The target was an acyl carrier protein from Burkholderiales.

Target sequence: MSNKERYDQVFEKCFSVQPGVLDEKFVYNCIPAWDSVGHMGLIAALEEEFDIMMDTEDIIEFGSYTVGIEKLKKYGVDISA

Starting antibody Fv, numbered sequentially along each chain: VH: QVQLQQSDAELVKPGASVKISCKASGYTFTDYYMHWAKQKPEQGLEWIGYINPNNGDTKYNEKFKGKATLTADKSSSTAYMQLNSLTSEDSAVYFCKRSTPGHWGQGTTLTVSS VL: DIQMTQSPASLSVSVGETVTITCRASENIGLQLAWYQQKQGKSPQLLVYAAKLLEDGVPSRFSGSGSGTQYSLKINSLQSEDFGSYYCQHYQNYPLTFGGGTRLEIK

In silico complex, binder last:
């Protein structure tokens, strides 16, 4: 699986959302499941999937699906490749 | 500036096929699903299906299985919808849209006339 | 399949009035709802996503609300450019479905 597919599957599983609905409009609190608890679950799942450890500042600033793509570059994970 | 530029209006005879294009710019084409929708005059909107340009995976509304075929060309950043065995019921404006709730193309009017 | 029931089908109102358009989903859609505006001969344009979040560039006189199965679009102090058609669409699961639309006309 590509990094894009792996990234998308983490979101789809964490939030029970369908393929094809993830873009820059998918933001923190856009659905009930993406609250503070859901956010911690998302970060943990991404850290496990990509074997990384995100800094606190990056966790706090991870406000959307597309912001996450940019943040992961810092950790050597290129989602769009 | 996300932009979806669709091909020109088509006038075709019943029984023919048509292929409508949707050229994407302003973003990474393979990062987002492309959806298609149909709108008949004075009627509502219907979702046709999607394609994932990254891997070619598709999903269709059951109503359009066998009618519509979705493809994508990564090298030209262009999605396509082919409509087969056209009848007057296929006369409509067809839209591509990036993701959902997403961005819309300008629409392509298809007229099927005997 | 989730059915979207949109009402009213049409409204005839004057500039400056306040309008509310509603959509009811046949099952819980978890805020996964968009509102579109469509001018005659044009493509739909996104107004609201995630039931209540305003698309960039959309005037603040538009607002979305609701949860579960009941959703609304409110337009305060209508302007002449607000006349046209409005559609809701859910994106909870496939197939995606649209409300039947609301045609907003000048009185």

All structures and effects below came from computational prediction, and none was confirmed by experiment.

## Mutant 1

Heavy-chain p.Asn54Asp changed a CDR-H2 residue that grazed the target's Ser2 and Lys4. With Asp swapped in, the antibody ended up a stronger predicted binder and became the parent. Asp54 only brushed Ser2, and light-chain Leu53 left target Cys30. These contacts did not explain the gain, though a negative charge near Lys4 may have helped.

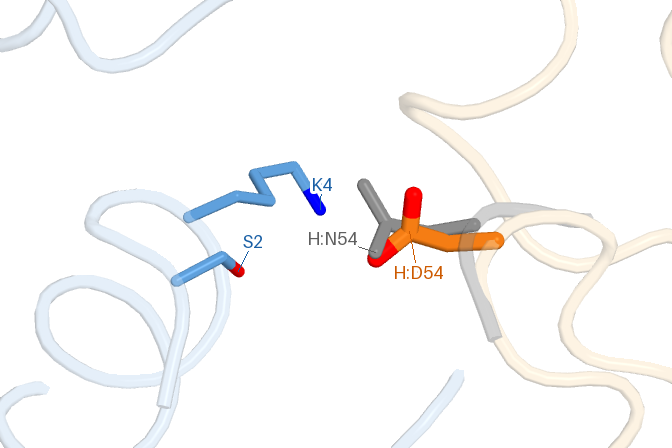
Heavy-chain p.Asn54Asp beside Ser2 and Lys4, with the old side chain gray, the new one orange and target residues blue. Each close-up shows one of several predicted models, with close polar atoms joined by dashes; the discussion ignores those that don't recur across predictions.

## Mutant 2

Heavy-chain p.Tyr33Arg replaced a CDR-H1 ring that lay against the target's Pro19 and Gly20. The predicted outcome for target engagement was a large loss. No reliable binding pose emerged. A flat ring probably suited this uncharged stretch of loop better than a flexible, charged side chain.

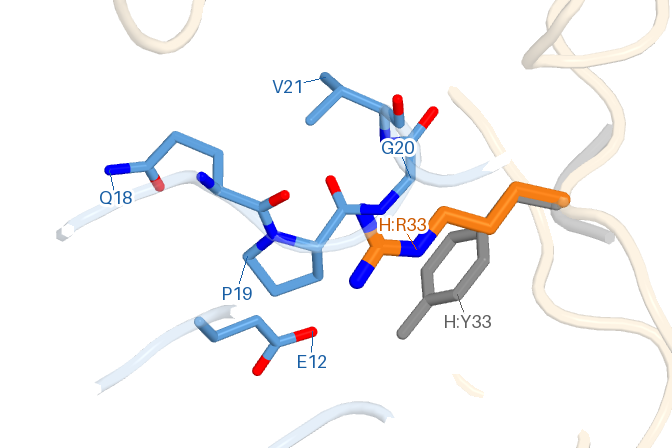
Heavy-chain p.Tyr33Arg overlaid on the parent's pose, with target Glu12 and Gln18 through Val21.

## Mutant 3

Light-chain p.Tyr49Glu altered a framework residue that rested on the target's Lys25. Afterward, the antibody was predicted to hold the target far more loosely than the parent did, and its placement was uncertain. Glu can pair with lysine, but light-chain Glu55 already did so, and the ring's support for the long lysine side chain may have mattered more.

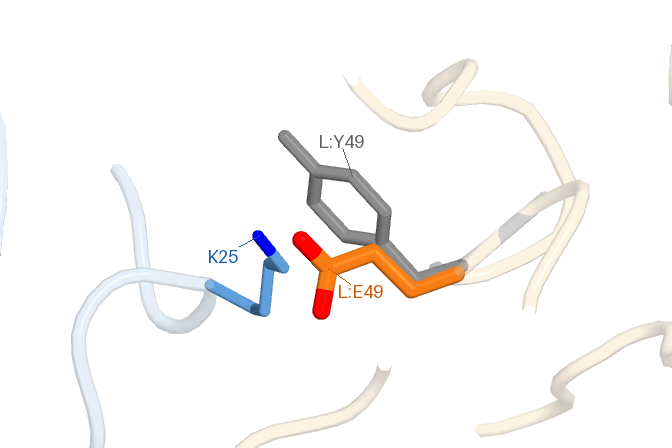
Light-chain p.Tyr49Glu overlaid on the parent's pose, with target Lys25.

## Mutant 4

Heavy-chain p.Arg98His fell in CDR-H3, where Arg formed a salt bridge with the target's Glu24. The swap gave a much weaker predicted binder, with no dependable pose. Histidine is shorter and mostly neutral, so it probably could not sustain the charge pair.

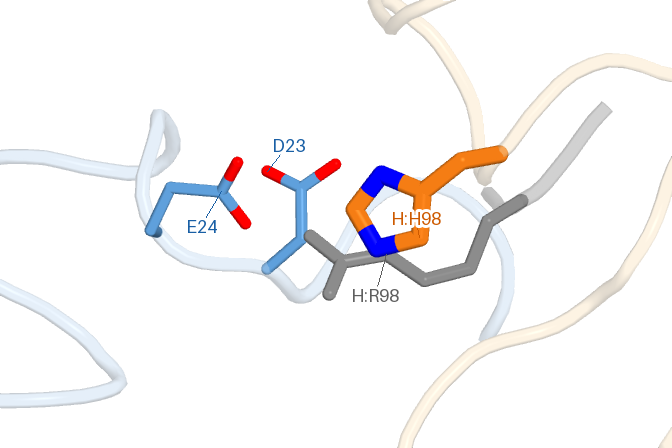
Heavy-chain p.Arg98His near target Asp23 and Glu24.

## Mutant 5

Light-chain p.Gln32Phe changed a CDR-L1 residue in contact with the target's Ile31. For modelled engagement, the result was a steep loss, and the complex could not be placed with confidence. Although Ile31 is hydrophobic, a rigid ring may have been too bulky where the slimmer, polar Gln fitted.

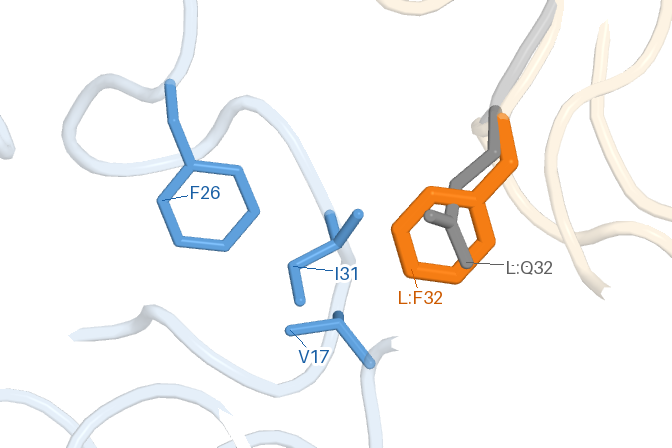
Light-chain p.Gln32Phe overlaid on the parent's pose, with target Val17, Phe26 and Ile31.

## Mutant 6

Light-chain p.Tyr49Met returned to the framework ring against the target's Lys25. After this substitution, the predicted hold was much looser than the parent's, without a trustworthy pose. Since neither acidic Glu nor hydrophobic Met replaced Tyr, the position seemed to need its shape or its aromatic face, which can attract a lysine's positive charge.

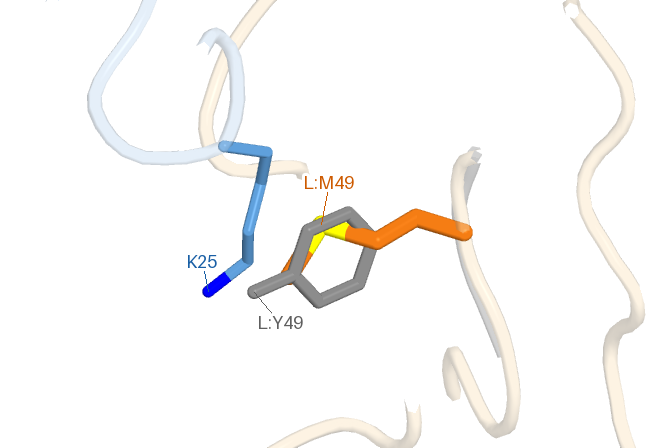
Light-chain p.Tyr49Met overlaid on the parent's pose, with target Lys25.

## Mutant 7

Heavy-chain p.Tyr32Leu + light-chain p.Tyr49Leu replaced a CDR-H1 ring against the target's Asp23 and the framework ring against its Lys25. With both swapped in, the antibody ended up a far weaker predicted binder and had no convincing pose. Losing Tyr49 could have been enough, judging by the earlier mutants, so the effect of Leu32 remained unknown.

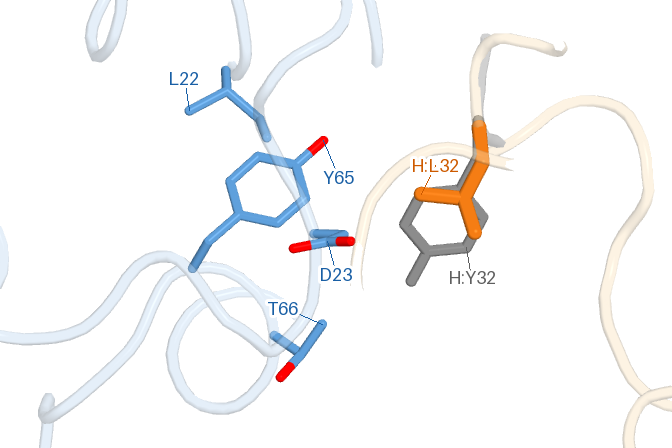
Heavy-chain p.Tyr32Leu overlaid on the parent's pose, with target Leu22, Asp23, Tyr65 and Thr66.

## Mutant 8

Light-chain p.Tyr94Asp changed a CDR-L3 residue that leaned on the target's Gln18 and hydrogen-bonded to the Pro19 backbone. The computed effect on engagement was a large loss. Asp94 hydrogen-bonded to Gln18 but no longer reached Pro19, and heavy-chain His35 lost its bond to the target's Gly20 backbone. A short polar side chain apparently could not match tyrosine's reach and surface.

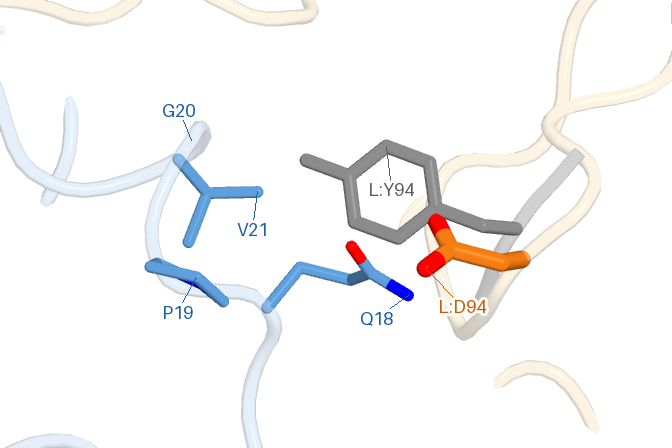
Light-chain p.Tyr94Asp beside target Gln18 through Val21.

## Mutant 9

Heavy-chain p.Thr100Leu altered a CDR-H3 residue whose backbone hydrogen-bonded to that of the target's Gly20. This mutant was expected to grip more loosely than the parent. Leu100 lay against Gly20 and Val21, but the backbone bond disappeared, as did heavy-chain Ser99's bond to Gly20 and light-chain Tyr91's contact with Val21. The added bulk probably shifted a closely fitted loop.

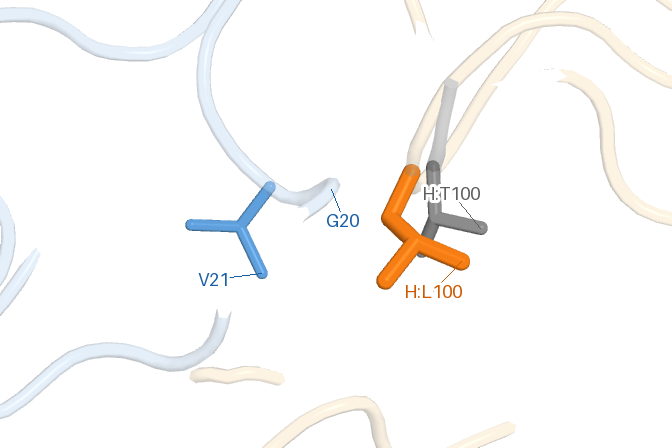
Heavy-chain p.Thr100Leu beside target Gly20 and Val21.

## Mutant 10

Heavy-chain p.His35Thr replaced a CDR-H1 residue hydrogen-bonded to the target's Gly20 backbone. With Thr in place, the antibody was predicted to bind much like the parent, which was retained. Thr35 made no lasting contact, heavy-chain Ser99 let go of target Gly20 and Asp23, and heavy-chain Asp31 lost its bond to target Ser80. The contacts did not explain this tolerance.

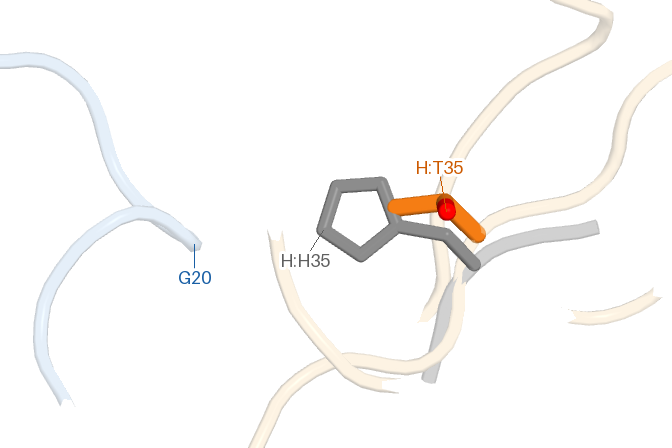
Heavy-chain p.His35Thr near target Gly20.

## Mutant 11

Heavy-chain p.Tyr32Phe removed the hydroxyl from the CDR-H1 ring against the target's Asp23. The outcome for predicted engagement was an improvement, and this mutant became the parent. Phe32 kept Asp23 and also met target Thr66, while heavy-chain Asp31 stopped packing against target Lys4. Without its hydroxyl, the ring may have settled more snugly between the target's loop and helix.

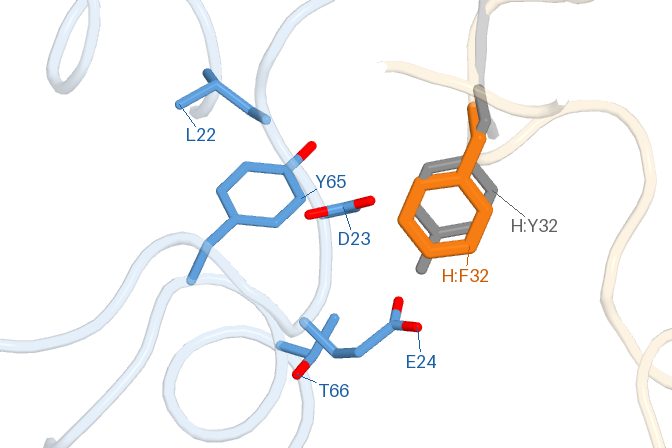
Heavy-chain p.Tyr32Phe among target Leu22, Asp23, Glu24, Tyr65 and Thr66.

## Mutant 12

Light-chain p.Tyr94Asn revisited the CDR-L3 ring, which in this parent covered the target's Gln18 and Pro19 and bonded to the Pro19 backbone. The modelled grip afterward was far looser than the parent's. Asn94 only skimmed Gln18. Heavy-chain Tyr50 and Ser99 gained hydrogen bonds to target Gln18 and Asp23, respectively, and light-chain Leu31 met target Cys30, without compensating. Because neutral Asn fared like Asp, the missing tyrosine was a likelier cause than charge.

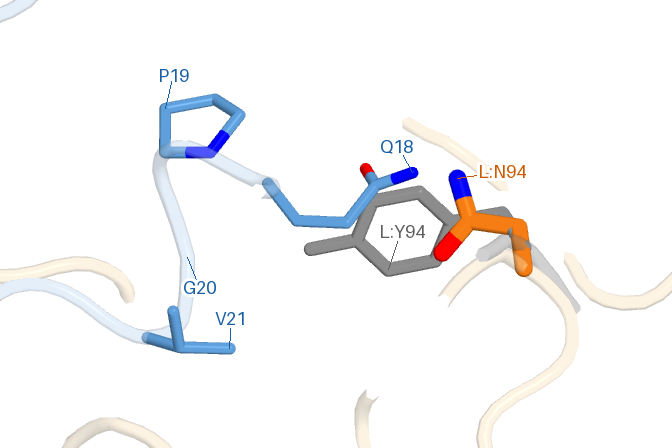
Light-chain p.Tyr94Asn beside target Gln18 through Val21.

## Mutant 13

Light-chain p.Tyr49Leu + p.Leu53Trp changed the framework ring on the target's Lys25 and a CDR-L2 residue touching its Cys30. Swapping in both left a much weaker predicted binder whose pose was unresolved. This matched every other mutant lacking Tyr49, so little could be concluded about Trp53 itself.

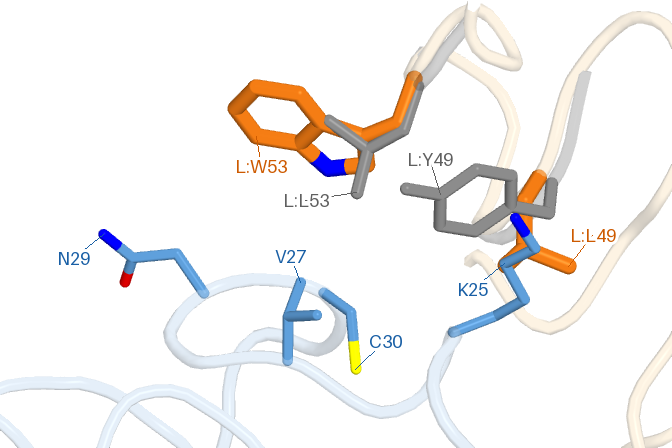
Light-chain p.Tyr49Leu + p.Leu53Trp overlaid on the parent's pose, with target Lys25, Val27, Asn29 and Cys30.

## Mutant 14

Heavy-chain p.Ser99Tyr enlarged a CDR-H3 residue that hydrogen-bonded to the target's Gly20 backbone and touched Asp23. Predicted engagement suffered a large loss. Tyr99 instead met target Val21, which light-chain Tyr91 no longer touched. Heavy-chain Phe32 reached target Tyr65, and the heavy-chain Thr100 backbone bonded to Asp23. As Ser99's contacts had vanished at little cost in mutant 10, crowding by the ring seemed the better explanation.

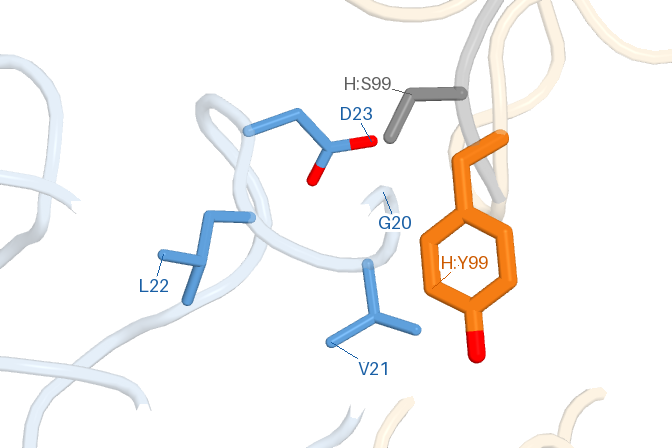
Heavy-chain p.Ser99Tyr beside target Gly20 through Asp23.

## Mutant 15

Heavy-chain p.Pro101Leu + light-chain p.Leu53Thr altered a CDR-H3 proline that grazed the target's Asp23 and Lys25, and the CDR-L2 leucine on its Cys30. After both, the antibody was predicted to hold on far more loosely than the parent. Leu101 rested on Lys25, while Thr53 lost regular contact. Heavy-chain Ser99 bonded to Asp23, and heavy-chain Thr100 met target Val21 as light-chain Tyr91 left it. Removing proline may have reshaped CDR-H3, but neither substitution was tested alone.

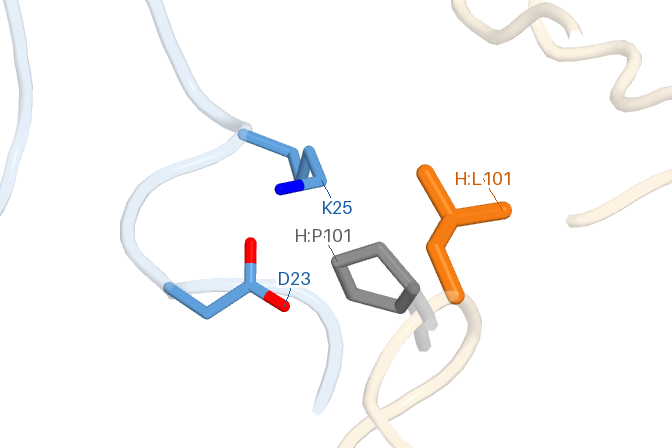
Heavy-chain p.Pro101Leu near target Asp23 and Lys25.

## Mutant 16

Heavy-chain p.Tyr33His + light-chain p.Leu31Tyr changed the CDR-H1 ring over the target's Pro19 and Gly20, and a CDR-L1 residue against its Pro32. The pair made a weaker predicted binder. His33 kept only Gly20, while Tyr31 stayed on Pro32. Heavy-chain Asp54 bonded to target Ser2 and touched Lys4, but heavy-chain Asp57 came close to the like-charged target Glu5. That repulsion or the lost Pro19 contact could have contributed, though the substitutions' effects could not be separated.

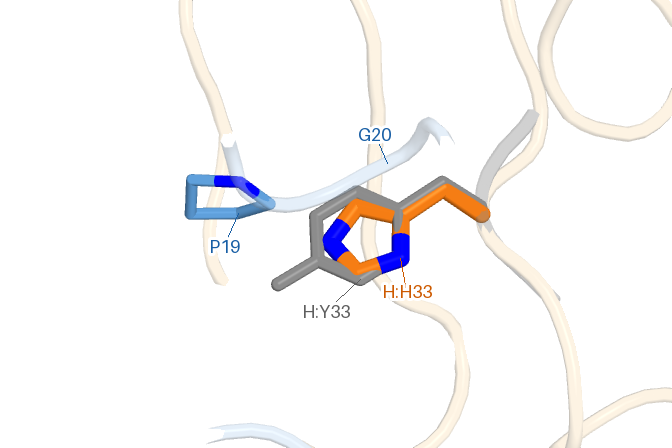
Heavy-chain p.Tyr33His beside target Pro19 and Gly20.

## Mutant 17

Heavy-chain p.Thr28Ile + light-chain p.Gly30Met replaced a CDR-H1 residue with no persistent target contact and a CDR-L1 glycine that brushed the target's Ile31 and Pro32. The result for computed engagement was an improvement, and the mutant became the parent. Ile28 grazed target Ser80, and Met30 nestled against Ile31 and Pro32. New hydrogen bonds linked heavy-chain Ser99 to target Asp23 and light-chain Gln32 to the target's Cys30 backbone. Covering the hydrophobic patch plausibly helped, although the gain belonged to the pair.

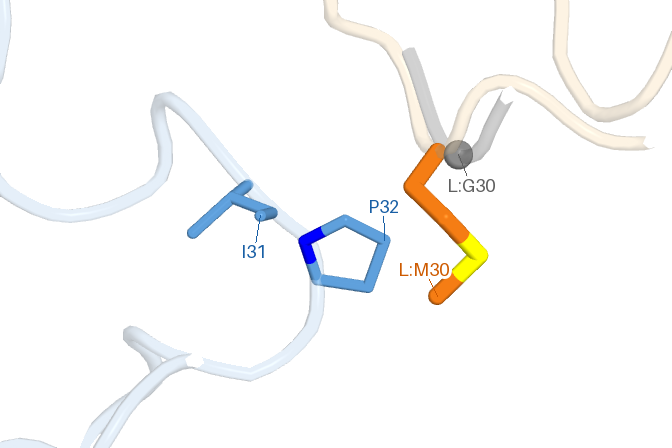
Light-chain p.Gly30Met beside target Ile31 and Pro32.

## Mutant 18

Heavy-chain p.Thr30Asp + light-chain p.Leu31Ser changed a CDR-H1 residue that skimmed the target's Lys4 and the CDR-L1 leucine on its Pro32. Afterward, the expected hold was looser than the parent's. Neither new residue kept a stable contact. Light-chain Met30 left target Ile31 and light-chain Gln32 lost its bond to Cys30, although heavy-chain Thr100 met target Val21. Ser31 may have weakened the hydrophobic cluster, but a role for Asp30 could not be excluded.

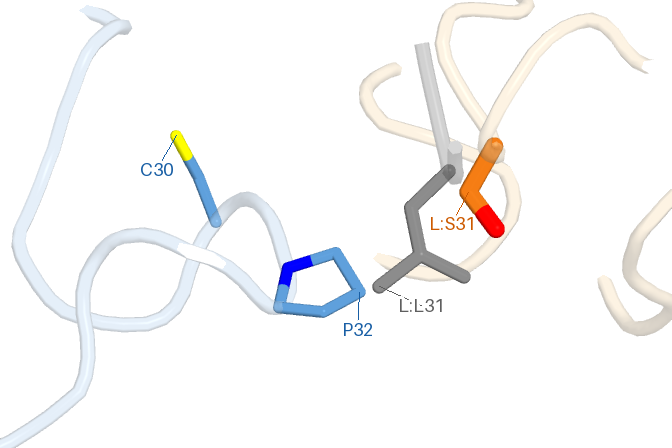
Light-chain p.Leu31Ser near target Cys30 and Pro32.

## Final design and target preferences

The best design was mutant 17, carrying heavy-chain p.Thr28Ile + p.Tyr32Phe + p.Asn54Asp and light-chain p.Gly30Met. It was predicted to bind far better than the starting antibody, with a confidently modelled interface.

Final sequence: VH: QVQLQQSDAELVKPGASVKISCKASGYIFTDFYMHWAKQKPEQGLEWIGYINPDNGDTKYNEKFKGKATLTADKSSSTAYMQLNSLTSEDSAVYFCKRSTPGHWGQGTTLTVSS VL: DIQMTQSPASLSVSVGETVTITCRASENIMLQLAWYQQKQGKSPQLLVYAAKLLEDGVPSRFSGSGSGTQYSLKINSLQSEDFGSYYCQHYQNYPLTFGGGTRLEIK

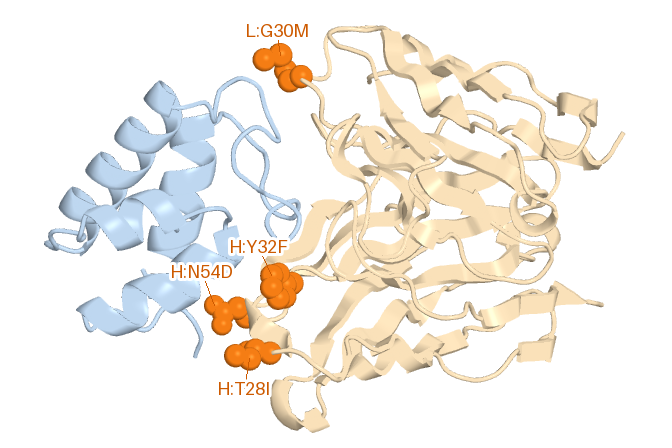
The final complex, with the target pale blue, the antibody pale orange and side chains differing from the start as orange spheres.

Along the target's Gln18 to Val21, the predictions favored tyrosines at heavy-chain 33 and light-chain 94, with the small heavy-chain Ser99 and Thr100 left in CDR-H3. Target Glu24 called for the long, positive heavy-chain Arg98, and target Lys25 for the aromatic light-chain Tyr49, alongside the salt bridge from light-chain Glu55. Heavy-chain His35 appeared replaceable by Thr.

Predicted gains came around this core: Phe at heavy-chain 32 against target Asp23 and Thr66, Asp at heavy-chain 54 near the target's N-terminus, and Ile at heavy-chain 28 together with Met at light-chain 30. Target Ile31 and Pro32 seemed to suit nonpolar cover from light-chain Met30 and Leu31, with Gln kept at light-chain 32. The predictions disfavored replacing the core tyrosines, even with a complementary charge, shortening heavy-chain Arg98, and adding bulk at heavy-chain 99 and 100 or light-chain 32.